Q: How does an antibody grip a mostly helical surface where small alanines and a glycine lie among glutamines, charged groups and a few large hydrophobic side chains? That is the problem posed by this site on the uncharacterized 11.0 kDa protein in the thcB-thcC intergenic region of Rhodococcus erythropolis.

The target sequence is: MYRVTIVYNHPADPAAFDEHYSSKHVPLVQQIPSVKRFAAGKCDSLDGNPPSAYALAQLYFESKAEAGQAFASPEGQNAAADVANFASGGVTMLFTDEETVLP

The starting antibody Fv is: VH: QVQLVQSGAEVKKPGASVKVSCKASGYTFTDDYMHWVRQAPGQGLEWMGYIGSSEDSTKYAQNFQDRVTMTRDTSISTAYMELSRLRSDDTAVYYCARQSDDYNTLAFDYWGQGTTVTVSS VL: DIVMSQSPSSLSASVGDRVTITCKSSQSLYNLFFKKNLLAWYQQKPGKSPKLLIYWASNRESGVPDRFSGSGSGTDFTLTISSLQPEDFATYYCQQLLGTYTFGQGTKLEIK

The predicted pose of the binder on its target:
């Protein structure tokens, strides 16, 4: 599976981030074609310190080609354009051809 | 080396259908996108649509939506484009083109030689 | 659909000249996931299939001579041939790569 990870840095207003993400952004991401799995969550830590990022999301595709086609689509563009409306701390995107080592 | 070899020239009457084939070699024909582009005599390039890794991964240009069908047979590494209800203005050279696999550039890095379809009464 | 407009429709130039062909899109071609302008340039010689020259507005395809370069962003793009050669006689097309892959109408380059 081809995995896209979106790492959201700490925003200026976490409550505003959370509301916009769930009510506006998630529905836009759900319109992206060919996504096999979409999951997201706020970051936590085991050591009691603030985590280095605020939240992350995972999008799974059958292949790199499927991901590229999806992100070039109008639906992909709409989701990407919406990031500026809530992610005041910025984002990092990571792309992985994921290998299953232990099922 | 990557190569796309298309079927030979066709002469058709108005109202008929044509099915053009595109046989791929030199790469893995399973996870990529194949596009179809036509060019009428003396005219520019017109994108017709694509087929991806499965039949569910197809998209057609609006002008062709109700007349074109794109399919593929992975067992023989071949893509097909069928255009129905032909008109004289469908007279063109029809190309298959591979969407680039490396870095997912979306550009068309290899093209078939073209198939001339002539629609005449 | 995104409309692609090329200019000029045709031009004549001499060997050694610097040639510039422009392409304008009806909306921005910048894609936030690719962090690139999703535009390609193709060369087509008479009776031949198109050949990819440039992808992502400015990236030269492997095997394309250094004299070909692409530039621009958003809605305005340029293909430049820095020193025109006799083999550059062709028609040139731009193409948007944002889901519907439409082409410009083409620019015919004639060499004097």

A: It needs to pack against the nonpolar patches while giving buried polar groups hydrogen-bond partners. In the starting model, the heavy chain meets target Lys64, Ala65, Glu66 and Gln69, while light CDR-L1 covers target Gly68, Phe71, Gln77, Ala80 and Met93. Numbering is sequential along each chain. All structures and binding outcomes here are computed, and none is confirmed by measurement.

Q: Call the best design so far the parent. What does heavy Ser53Pro, in CDR-H2, do?

A: It is predicted to be advantageous, and this variant becomes the parent. Serine's hydrogen bond to target Glu66 gives way to proline packing. Heavy Tyr33 also gains packing against Glu66, and light Tyr101 against target Gln69. The rigid ring may steady the loop in a shape that fits the helix.

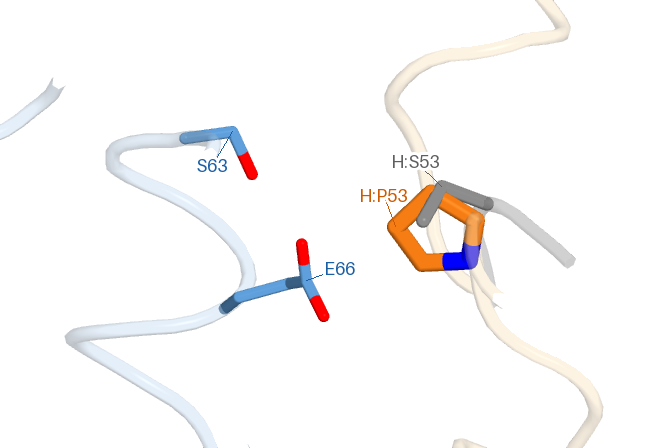
Heavy Ser53Pro is shown by target Ser63 and Glu66, with the old side chain gray, the new one orange and target residues blue. The close-ups each come from a single predicted structure, whose polar contacts are dashed; the description keeps to bonds found in a majority of the models.

Q: What about heavy Tyr50His, Pro53Lys and Gln99Leu with light Phe33Arg?

A: This is a far poorer predicted binder, so the parent stays. The heavy changes replace partners of target Glu66 and Gln69, and arginine puts a charge where phenylalanine meets target Phe71, Ala80 and Met93. No reliable binding arrangement emerges, and no single change can be blamed.

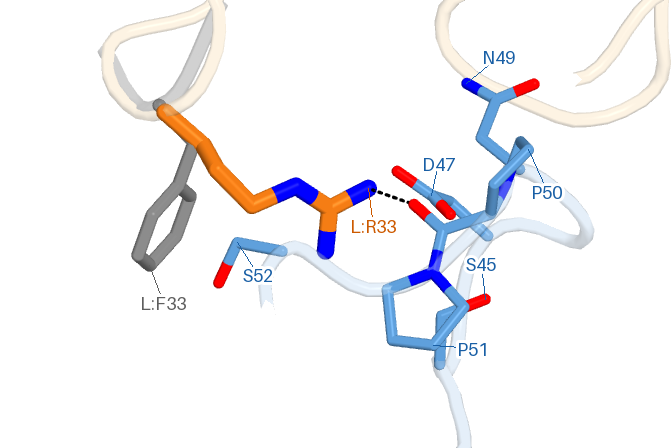
Light Phe33Arg is shown near target Ser45, Asp47 and Asn49 through Ser52, with the parent overlaid on the new pose.

Q: And heavy Gln99Glu alone, in CDR-H3?

A: It is expected to hurt greatly and is dropped. Glutamine hydrogen-bonds to target Gln69, whereas glutamate only grazes it, and the packing recently gained by heavy Tyr33 and light Tyr101 disappears. New contacts from heavy Ser54 and Tyr103 do not compensate. In these surroundings, a charged group that cannot donate a hydrogen bond may be hard to accommodate.

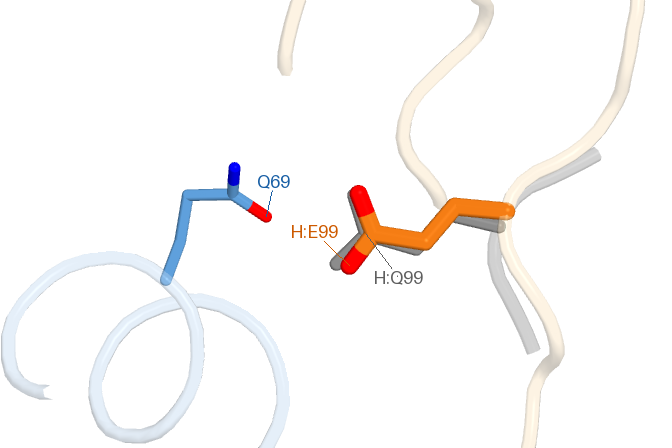
Heavy Gln99Glu is shown with target Gln69.

Q: How does light Leu97Val, in CDR-L3, fare?

A: It is predicted to be tolerated, with no clear gain, so leucine stays. Either side chain only brushes target Ala72, suggesting that this position contributes little directly, although some contacts shift elsewhere.

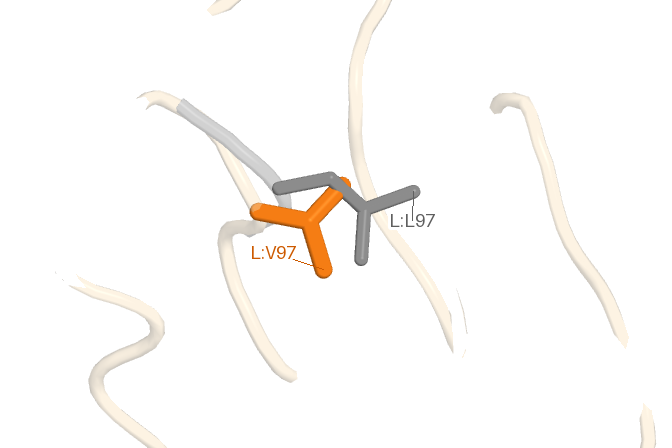
Light Leu97Val is shown with no target residue near enough to draw.

Q: Suppose heavy Tyr50Asn comes with light Asn31Met, Leu32Trp and Leu98Met?

A: The set is predicted to be very damaging and is discarded. It removes the heavy-chain ring against target Gln69 and the light-chain amide bonded to the backbone of target Phe71, and it enlarges the residue beside target Ala80. Lost bonding or crowding could matter, but the variant's placement is too uncertain to say.

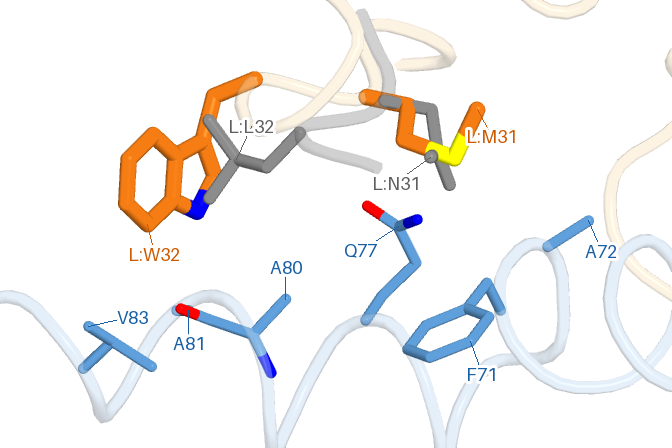
Light Leu32Trp and Asn31Met are shown among target Phe71, Ala72, Gln77, Ala80, Ala81 and Val83.

Q: What of light Phe33Val in CDR-L1 with light Asn59Thr in CDR-L2?

A: The modelled interaction gets stronger, and both changes enter the parent. Valine keeps the packing against target Phe71 and Met93 and trades Ala80 for Phe95. Light Asn31 and the backbone of light Leu32 gain hydrogen bonds to target Gln77, and that leucine reaches target Ala81. The smaller side chain may let the loop settle closer. Light position 59 has no lasting target contact before or after.

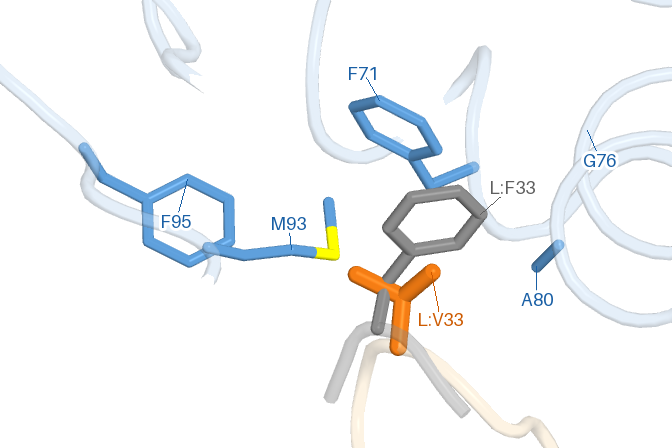
Light Phe33Val is shown with target Phe71, Gly76, Ala80, Met93 and Phe95.

Q: What does heavy Gln99Glu do in this parent?

A: It gives a much poorer predicted binder and is not kept. The bond to target Gln69 is lost, and glutamate lies loosely by target Gln77. The antibody shifts, with heavy Tyr33 leaving target Ala65, Glu66 and Gln69 for Pro74. The bond to Gln69 may therefore help position the heavy chain.

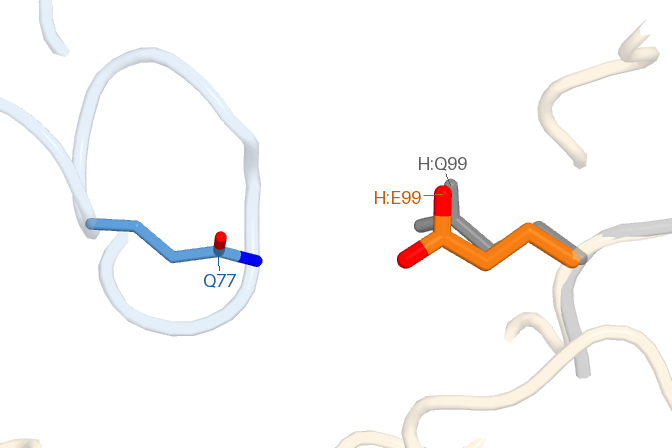
Heavy Gln99Glu is shown near target Gln77, with the parent overlaid on the new pose.

Q: And heavy Gln99Glu together with light Leu98Met, in CDR-L3?

A: The pair is expected to hurt, so the parent stands. The antibody binds in a different arrangement, with glutamate bonding to target Gln77 instead of Gln69. Methionine rests against target Ala81, whereas leucine skims Ala72 and Pro74. These new contacts apparently do not make up for the old fit.

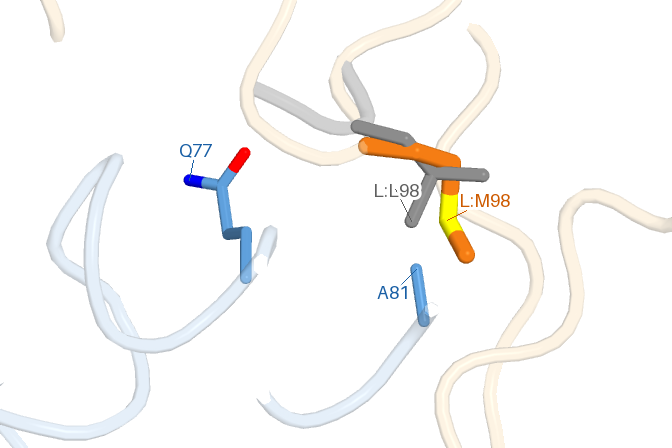
Light Leu98Met is shown by target Gln77 and Ala81, with the parent superimposed on the new pose.

Q: What happens with light Val33Phe?

A: The modelled interaction gets weaker, and valine stays. Phenylalanine contacts target Phe71, Gly76, Ala80 and Met93, but light Tyr30, Asn31 and Leu32 lose their hydrogen bonds to target Gln77. Because light Thr59 is still present, this reversal isolates a benefit from valine. A large side chain can evidently pack well at its neighbours' expense.

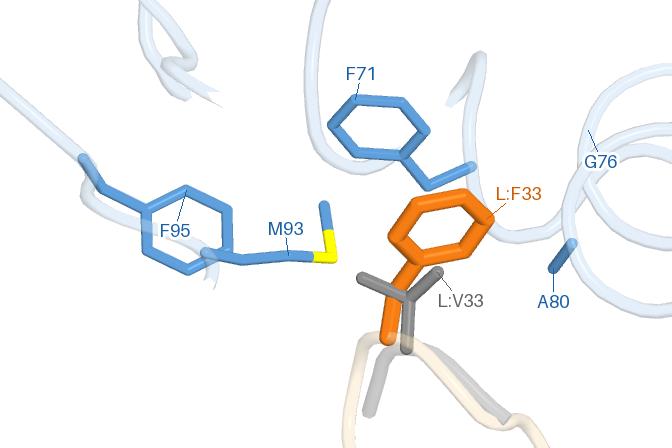
Light Val33Phe is shown with target Phe71, Gly76, Ala80, Met93 and Phe95.

Q: How about heavy Gln99Glu with light Leu97Gln?

A: This is probably a poorer predicted binder, and it is not adopted. Glutamate keeps the bond to target Gln69, light position 97 still only grazes target Ala72, and light Gly99 gains a backbone bond to that alanine. The contacts do not explain the likely loss.

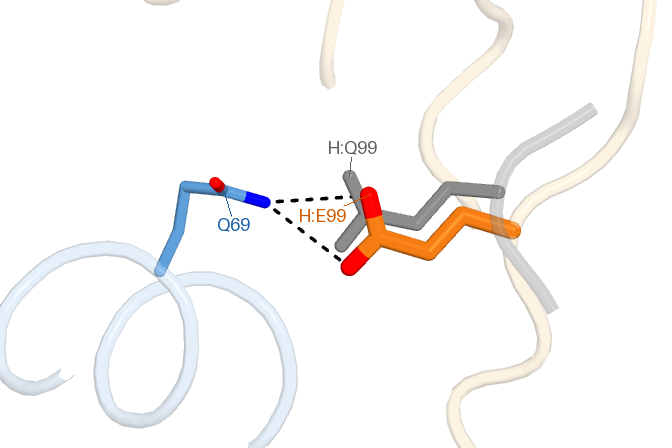
Heavy Gln99Glu is shown beside target Gln69.

Q: What does light Gly99Phe, in CDR-L3, do?

A: It is predicted to be severely damaging, so glycine remains. Glycine lies at the edge of target Ala72, Ser73 and Pro74, and the variant has no dependable placement. There may be no room for a ring, or the loop may need glycine's backbone freedom.

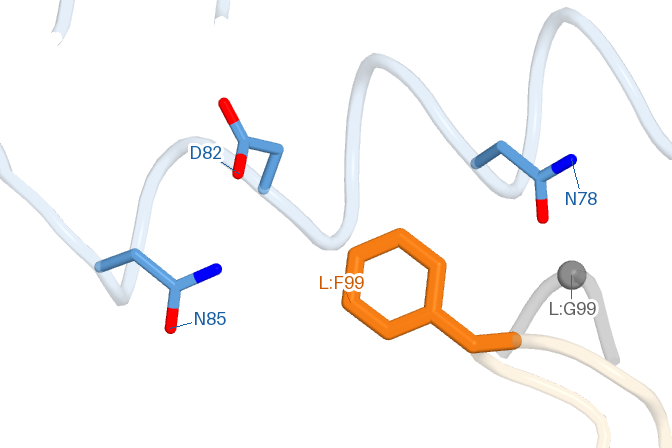
Light Gly99Phe is shown near target Asn78, Asp82 and Asn85, with the parent overlaid on the new pose.

Q: And heavy Lys59Val, in CDR-H2?

A: Predicted binding is about the same, and the parent is retained. Lysine makes only glancing contact with target Pro74 and valine makes none that persists, so there seems little to lose.

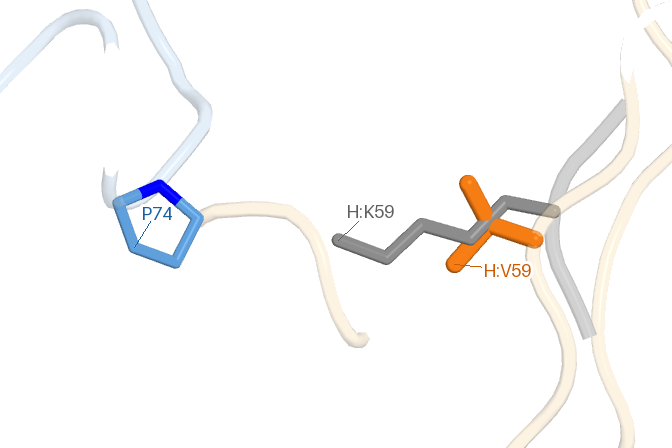
Heavy Lys59Val is shown with target Pro74.

Q: What about heavy Asp56Tyr, in the same loop?

A: It is predicted to be tolerated without improving anything, so aspartate stays. Its salt bridge to target Lys36 is lost, and tyrosine finds no stable partner. The bridge may add little, as often happens when water competes for both charges.

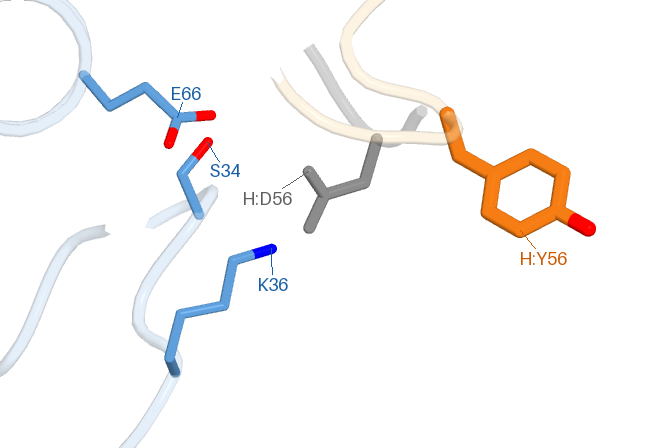
Heavy Asp56Tyr is shown with target Ser34, Lys36 and Glu66.

Q: How does light Tyr101Thr, in CDR-L3, compare?

A: It is expected to hurt and is dropped. Tyrosine both packs against and hydrogen-bonds to target Gln69, which threonine appears too short to reach. New bonds from heavy Ser57 to target Glu66, and from the light Gly99 backbone to target Gln69 and Ala72, do not offset the loss.

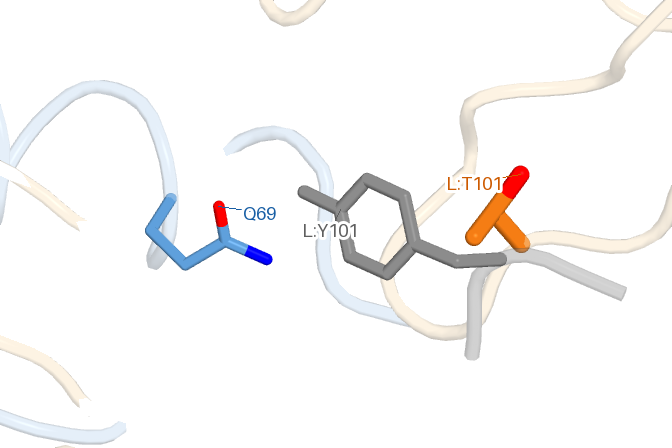
Light Tyr101Thr is shown with target Gln69.

Q: What if light Asn31Leu and Leu98Phe are combined?

A: The modelled interaction gets weaker, and neither is kept. At light position 31, hydrogen bonds to target Gln77 and the Phe71 backbone give way to packing against Ala72. The new phenylalanine lies along target Ala72, Ser73, Pro74 and Gln77, a fuller contact than the leucine it replaces makes. However, heavy Tyr50 loses its packing against target Gln69, as does light Val33 against target Phe95.

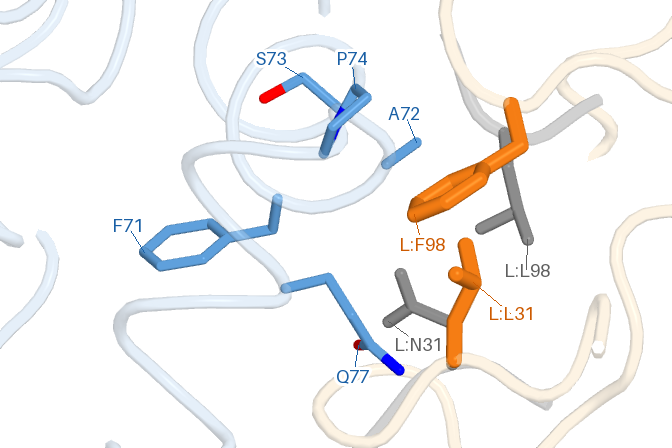
Light Leu98Phe and Asn31Leu are shown with target Phe71 through Pro74 and Gln77.

Q: And light Asn31Leu by itself?

A: It is a far poorer predicted binder, so asparagine stays. The model cannot place this variant with confidence. Leucine is similar in size but cannot make the amide's bonds to target Phe71 and Gln77, which suggests that they anchor CDR-L1. Light Leu98Phe seems to cushion the loss in the paired variant.

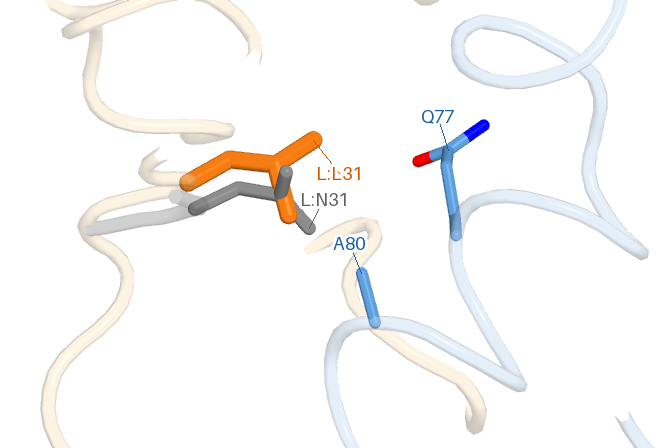
Light Asn31Leu is shown near target Gln77 and Ala80, with the parent superimposed on the new pose.

Q: What comes of heavy Tyr33Ile, Gln99Glu and Ser100Asp with light Leu98Met?

A: The combination is predicted to be advantageous and becomes the parent. Isoleucine, in CDR-H1, keeps tyrosine's packing against target Ala65 and Gln69 but gives up Glu66, which heavy Ser57 now packs against and hydrogen-bonds to. Glutamate preserves the bond to target Gln69. Heavy position 100 has no persistent target contact either way, and methionine, like leucine, only skims the surface.

Q: Can any one change take the credit?

A: No. Heavy Gln99Glu with light Leu98Met is expected to hurt, so heavy Tyr33Ile, Ser100Asp or both must make the difference. Perhaps they reshape the surroundings so that glutamate fits.

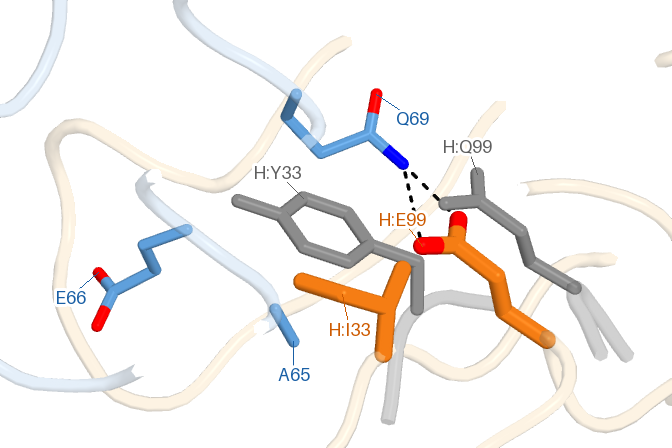
Heavy Tyr33Ile and Gln99Glu are shown with target Ala65, Glu66 and Gln69.

Q: What does heavy Ser54Ala, in CDR-H2, do?

A: The modelled interaction is essentially unchanged, and serine stays. Its hydrogen bond to target Glu66 is replaced by one from alanine's backbone, and alanine packs against target Glu62. That may balance the loss of the heavy Asp56 salt bridge and the heavy Ser57 packing.

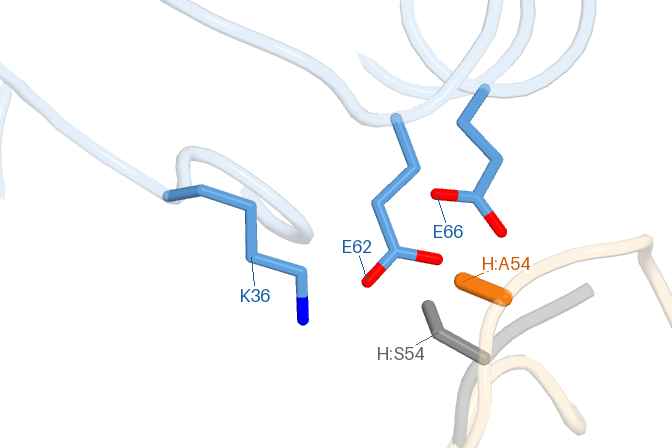
Heavy Ser54Ala is shown with target Lys36, Glu62 and Glu66.

Q: And heavy Ile33Asn with heavy Ser54His?

A: This is a slightly poorer predicted binder and is not adopted. Asparagine scarcely reaches target Ala65 and Gln69, where isoleucine packs. Histidine keeps a bond to target Glu66 and rests against it and Glu62, while the salt bridge to target Lys36 disappears. Lost nonpolar packing is a plausible cause, though the changes are not separated.

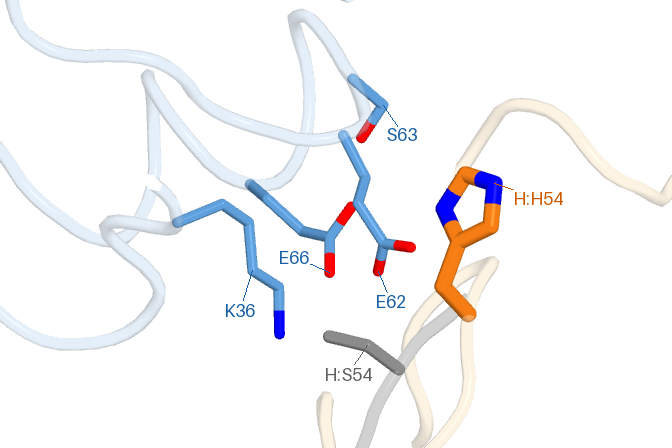
Heavy Ser54His is shown with target Lys36, Glu62, Ser63 and Glu66.

Q: Which design is best overall?

A: The one carrying heavy Tyr33Ile, Ser53Pro, Gln99Glu and Ser100Asp with light Phe33Val, Asn59Thr and Leu98Met. It is a far better predicted binder than the start, and its interface is modelled with confidence.

Its sequence is: VH: QVQLVQSGAEVKKPGASVKVSCKASGYTFTDDIMHWVRQAPGQGLEWMGYIGPSEDSTKYAQNFQDRVTMTRDTSISTAYMELSRLRSDDTAVYYCAREDDDYNTLAFDYWGQGTTVTVSS VL: DIVMSQSPSSLSASVGDRVTITCKSSQSLYNLVFKKNLLAWYQQKPGKSPKLLIYWASTRESGVPDRFSGSGSGTDFTLTISSLQPEDFATYYCQQLMGTYTFGQGTKLEIK

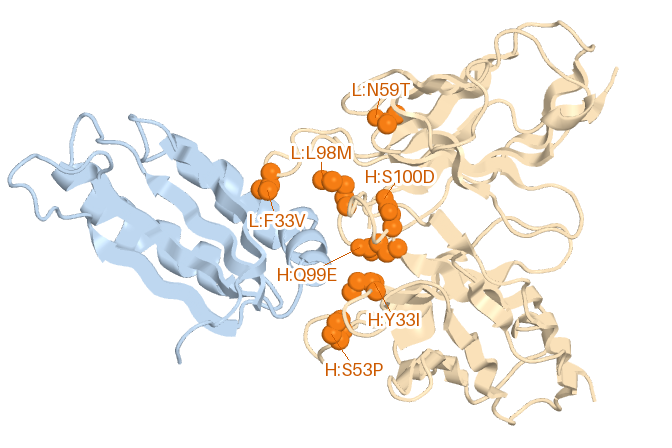
The whole final complex is shown with the target pale blue, the binder pale orange and side chains that differ from the start as orange spheres.

Q: So what does this target want from a binder?

A: The predictions favor enclosing target Gln69 with packing from heavy Ile33 and Tyr50, a hydrogen bond from heavy position 99, and both from light Tyr101. Nearby, target Glu66 suits proline packing at heavy position 53, with hydrogen bonds from the same loop.

In CDR-L1, they favor an amide at light position 31 to bond to the backbone of target Phe71, and a compact hydrophobic residue at light position 33 against target Phe71 and Met93, leaving the loop backbone able to reach target Gln77. Heavy positions 54, 56 and 59 and light position 97 look more forgiving, at least for the single changes tried.

The predictions argue against leucine at light position 31, phenylalanine at light positions 33 or 99, and a short side chain at light position 101. They also disfavor glutamate at heavy position 99 as a lone change: glutamine is the safer choice unless heavy Ile33, heavy Asp100 and light Met98 come with it.